A tryptophan sits among arginines and glutamates on the helical face of this target, a (2Fe-2S) ferredoxin domain-containing protein from Chloroflexota.

Target sequence: MTDETNEDLSEARAEAERRGVGDYGRHVFICTGPDCTTPEEGTAAWTRLKRAVGELNARDDEPPIYRTKVGCLRICESGPVAVVYPEGRWYAGLDPEALDRVIAEDLGEGRPVPEHLIGENPLSLED

The starting design was a 91-residue minibinder: SNIRAFLAMTDPEYLERRRRLAREAAERAERLIDAKRLSPARRRLVERQTRLAFEYAEAIERGATADEIDRRFGDGFDPLQFIRFAKRVLN

All structures and outcomes here were computed rather than measured, with each effect on binding estimated from the interface of a predicted complex.

The first candidate, F6N/L7F/D67G, was expected to be a weaker binder than the starting design. Binder F6 had rested against target R51, A52 and E55, and L7 against D100 and I103. The small, polar N6 held none of this, F7 only grazed target R48, and G67 gave up a salt bridge to R51. Any of these losses could have mattered.

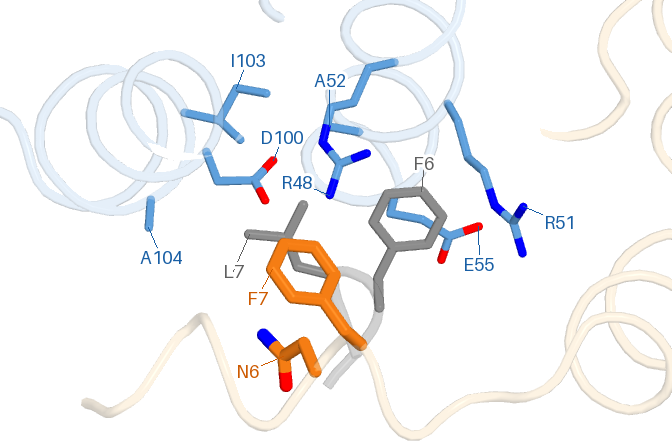
L7F and F6N near target R48, R51, A52, E55, D100 and I103, with old side chains gray, new ones orange and target residues blue. These views use one predicted model apiece and draw its polar contacts as dashes; a bond that most other predictions lack is treated as absent in the text.

I3T/L7A/R18H was predicted to be harmful. In the binder's first helix, I3 had nestled among target A52, L56, I103 and A104, while binder R18 in the second helix had paired with E55. None of the new residues kept a steady contact, plausibly because the shorter side chains could not cover that nonpolar patch and histidine is a poor substitute for arginine's charge.

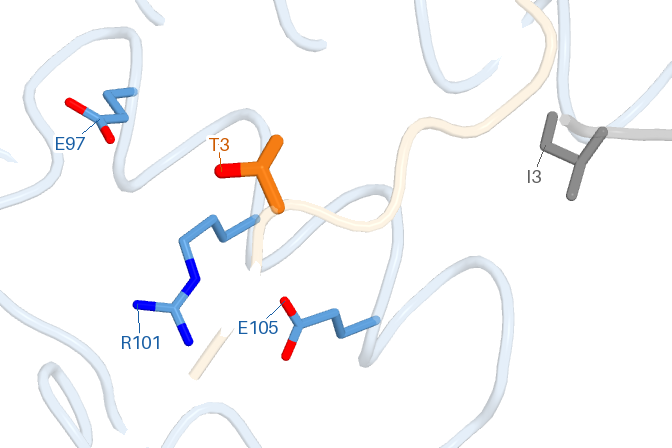
I3T with target E97, R101 and E105, the old binder laid onto the new pose.

F6L/G74N/L80E was predicted to be harmless, though no gain, and the starting design stayed. L6 shifted toward target E55 and R59, the loop residue N74 kept a hydrogen bond to K50, and E80 in the fifth helix lay against G54, N57 and A58. Contacts were largely exchanged for others.

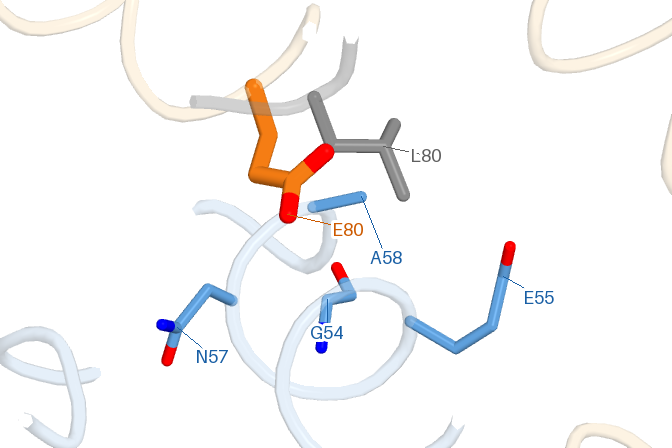
L80E beside target G54, E55, N57 and A58.

For L7M/R17I/F85Y/R88D, the predicted effect was neutral, so it was not kept. The flexible, nonpolar M7 still covered target D100 and I103 and reached A104, while Y85 added contact with E17. That may have offset I17 losing a salt bridge to target E55 and D88 facing the like-charged D23.

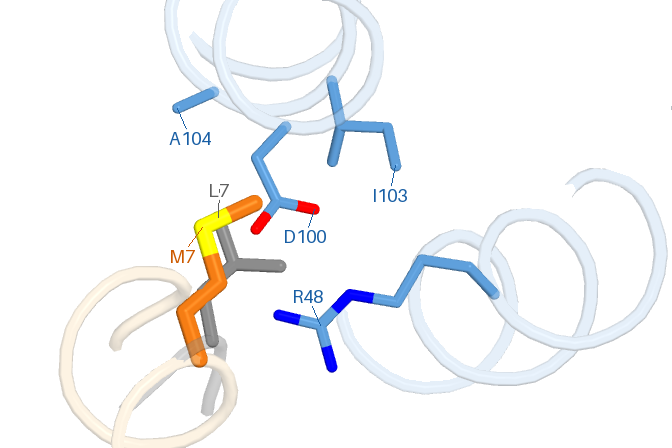
L7M with target R48, D100, I103 and A104.

F6R/L7E/L45M/R84F was predicted to diminish binding sharply. R6 hardly reached target E55, and E7 put a negative charge beside D100. Binder R84 had donated hydrogen bonds to the backbone of target N57 and R59, which a phenyl ring cannot do. Wider packing by M45, on target A14, E15 and R18, apparently could not compensate.

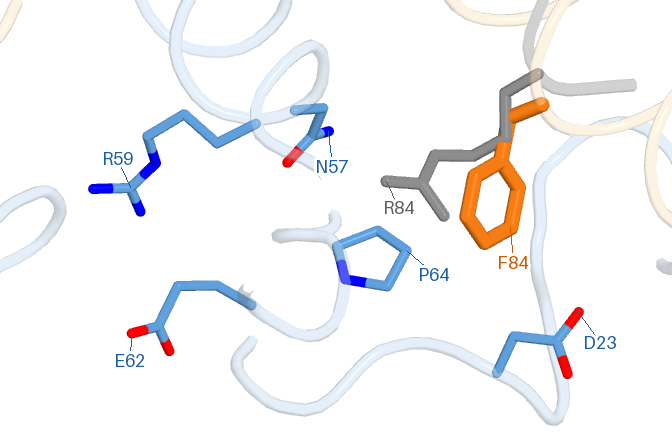
R84F among target D23, N57, R59, E62 and P64.

The predicted effect of S1D/R4Q/F6Y/Q49Y was negative. Y6 kept the phenylalanine's neighbours, but Q4 drew back from target A104, and Y49 lost the glutamine's hydrogen bond to target R18. D1 made no lasting contact.

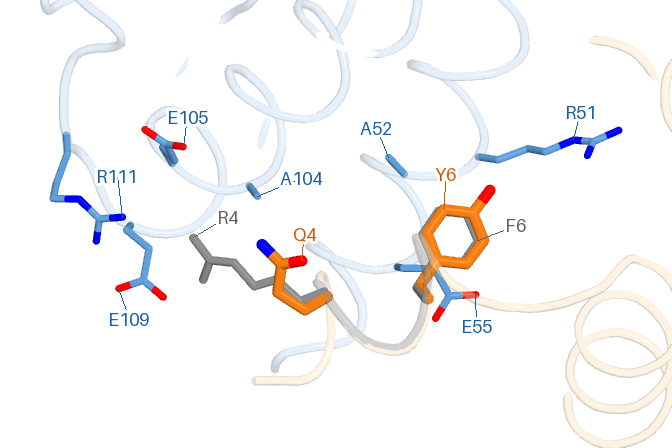
F6Y and R4Q near target R51, A52, E55, A104 and R111.

R4H/F6Y/D67K was also expected to bind more weakly. H4 scarcely met target A104, and reversing the charge at binder position 67 removed the salt bridge to R51. Y6 again packed as F6 had, so the contacts did not reveal whether its hydroxyl carried a cost.

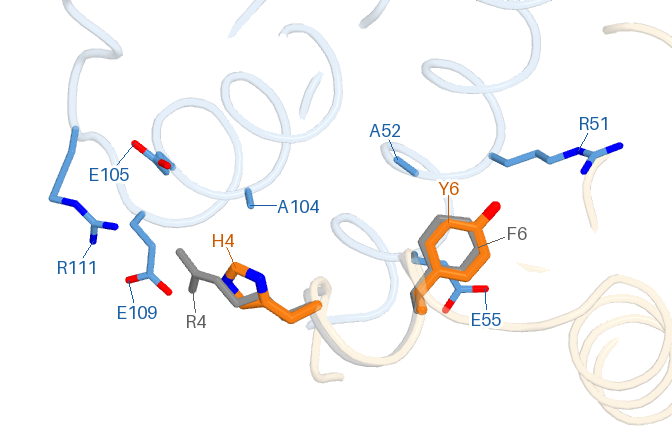
F6Y and R4H near target R51, A52, E55, A104 and R111.

L45V/D78E/L80F was predicted to boost binding and became the best design so far. V45, in the third helix, touched target R18 as well as A14. F80 kept target G54 and E55 and extended to A58, a stretch where small side chains leave room for a ring. E78, like the aspartate before it, only brushed G54. Broader packing was a reasonable explanation, though no replacement was tested alone.

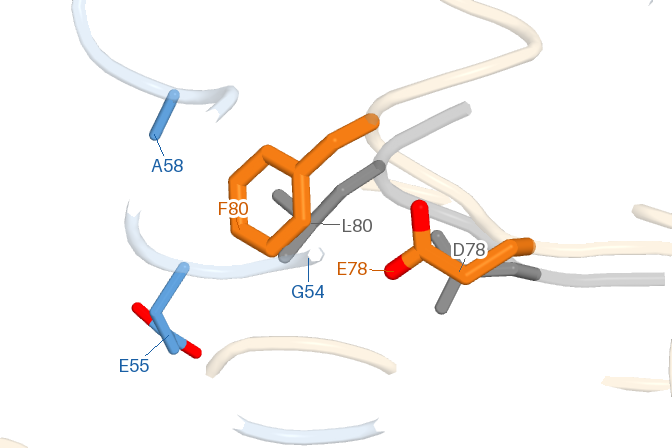
L80F and D78E beside target G54, E55 and A58.

Made on that new background, F6W/A66D/K87N was predicted to be harmful. W6 retained only target E55, suggesting that the larger ring fitted poorly by R51 and A52. D66 sat marginally near target T47, and N87 lost the lysine's salt bridge to D60. Binder D67 and D70 also let go of target R51.

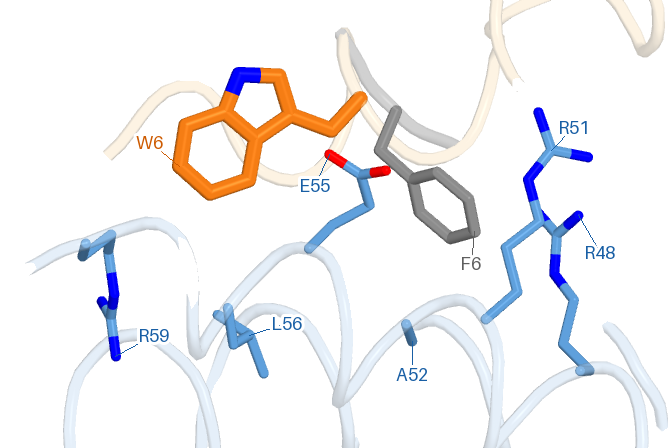
F6W with target R48, R51, A52, E55, L56 and R59.

F6D/R18W/R84N/F85D was expected to be a much weaker binder. D6 placed an acid beside target E55, and W18 traded a salt bridge with that same residue for a hydrogen bond and packing. N84, probably too short, lost the arginine's hydrogen bonds to the backbone of target N57, R59 and E62. D85 kept target R18 but left E17.

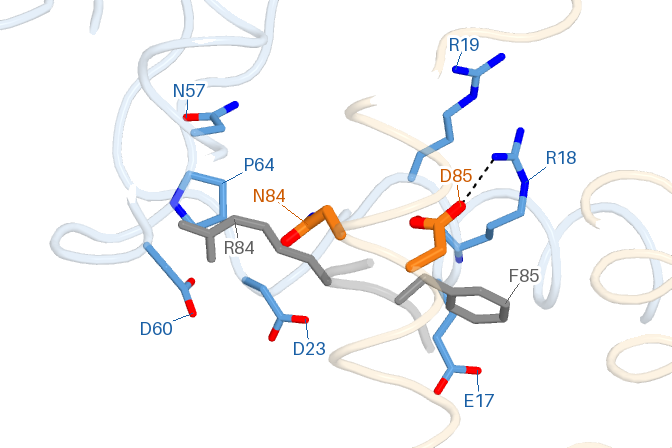
R84N and F85D near target E17, R18, R19, N57 and P64.

With F54R/Y56Q/F80N/Q81E, the predicted effect was positive, and all four replacements were carried forward. Binder Q81 had hydrogen-bonded to target R18, whereas E81 formed salt bridges with both R18 and R19, a natural match for adjacent arginines. N80 exchanged some ring packing for a hydrogen bond to the backbone of target G54. Binder positions 54 and 56 had no steady target contact before or after. The gain came despite binder R18 losing its hold on target R51 and E55.

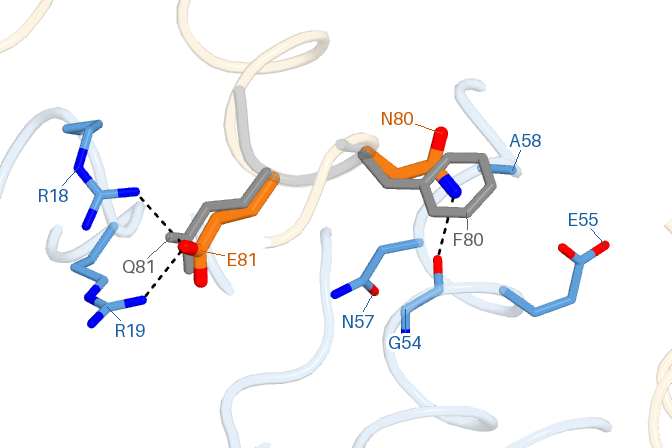
F80N and Q81E with target R18, R19, G54, N57 and A58.

R18Q/G76D/F85N was predicted to be helpful and in turn became the best design so far. Direct contacts explained little: binder position 18 was already disengaged, D76 only skimmed target R18, and N85 kept R18 while losing E17. Elsewhere, binder D75 gained packing on target W46 and a salt bridge to R67, and D11 paired with R51. The benefit may therefore have been indirect, perhaps through a resettled loop.

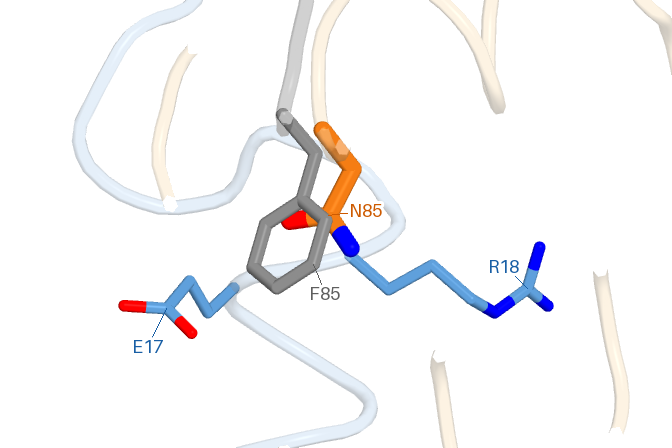
F85N beside target E17 and R18.

Y14F/V45L/G74D/N80A was predicted to diminish binding greatly. F14 and L45 kept their predecessors' partners, and D74 swapped a backbone hydrogen bond to target K50 for a salt bridge. A80, however, lost the hydrogen bond to target G54 and most of its packing. Binder E81 also parted from target R18, and D75 stopped packing on W46, so the damage seemed to spread beyond the replaced residues.

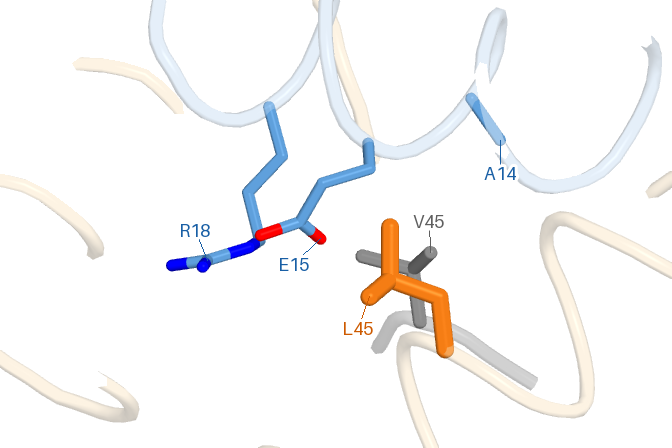
V45L against target A14, E15 and R18.

For I3V/A41Y/R48K, the predicted effect was strongly negative. V3, just one carbon smaller, kept target L56 and A104 but lost A52, E55 and I103. Y41 touched target S10 and E11 as alanine had, and binder position 48 stayed clear of the target. Underfilling at position 3 was the visible change, though a cost from the other replacements could not be excluded.

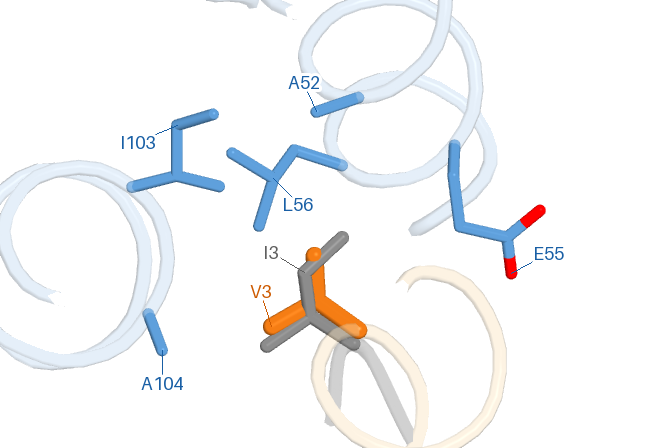
I3V among target A52, E55, L56, I103 and A104.

S1T/L7F/R48Q/D75Q was expected to be a far weaker binder. This time F7 packed broadly, adding target A52, but T1 lost the serine's hydrogen bond to E55. The uncharged Q75 kept only a backbone hydrogen bond to target R19, surrendering the aspartate's contacts with W46 and its salt bridge to R67. Binder position 48 again made no steady contact.

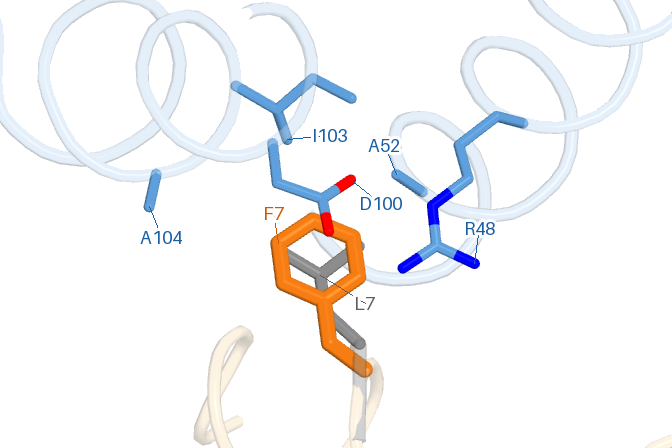
L7F with target R48, A52, D100, I103 and A104.

F6Y/D75S/F77I was predicted to be very harmful. Y6 added a hydrogen bond to the backbone of target R51, and I77 newly packed on target R18 and R19, but binder E81 lost its salt bridges to those arginines. S75, like Q75, lost target W46 and R67. That shared loss suggested a role for the carboxylate, although neither candidate isolated it.

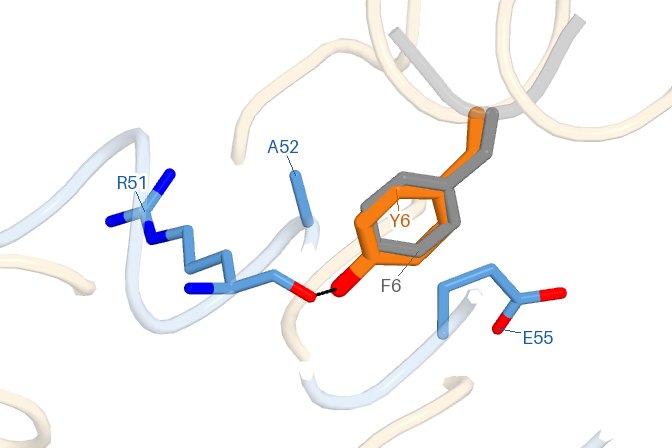
F6Y against target R51, A52 and E55.

The best design overall was the one reached with R18Q/G76D/F85N, which also inherited L45V/D78E and F54R/Y56Q/Q81E, with position 80 going from leucine through phenylalanine to asparagine. It was predicted to bind far better than the start, with a confidently modelled interface.

Final sequence: SNIRAFLAMTDPEYLERQRRLAREAAERAERLIDAKRLSPARRRVVERQTRLAREQAEAIERGATADEIDRRFGDDFEPNEFIRNAKRVLN

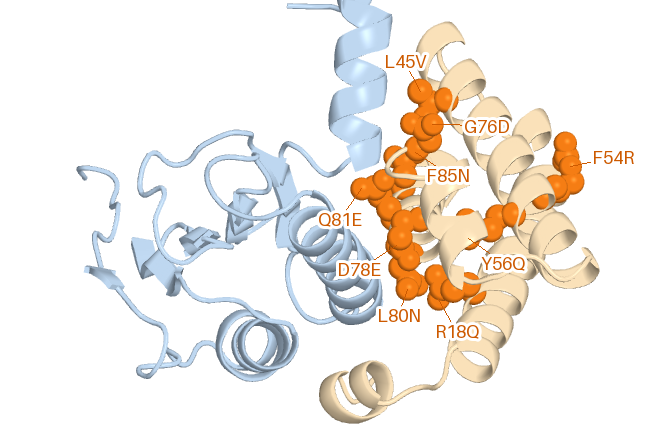
The final complex, target pale blue and binder pale orange, with side chains that differ from the start as orange spheres.

Although replacements always came in groups, the predictions favored a consistent arrangement. In the binder's first helix, they favored nonpolar I3, F6 and L7 over the target surface around A52, L56, I103 and A104, with leucine at 6 and methionine at 7 appearing in neutral candidates. The target's basic residues were best met by acids: binder D75 at W46 and R67, E81 at R18 and R19, and D11 and D70 at R51. Binder position 80 accepted varied side chains larger than alanine, ending with an asparagine bonded to the backbone of target G54. The long R84 served the backbone of target N57, R59 and E62, with binder K87 and R88 meeting D60 and D23.

The changes to avoid, going by the candidates predicted to be weaker, were shrinking binder position 3, putting polar residues or larger rings at 6, putting alanine, glutamate or phenylalanine at 7, cutting 80 back to alanine, and removing the charged side chains at 75 or 84.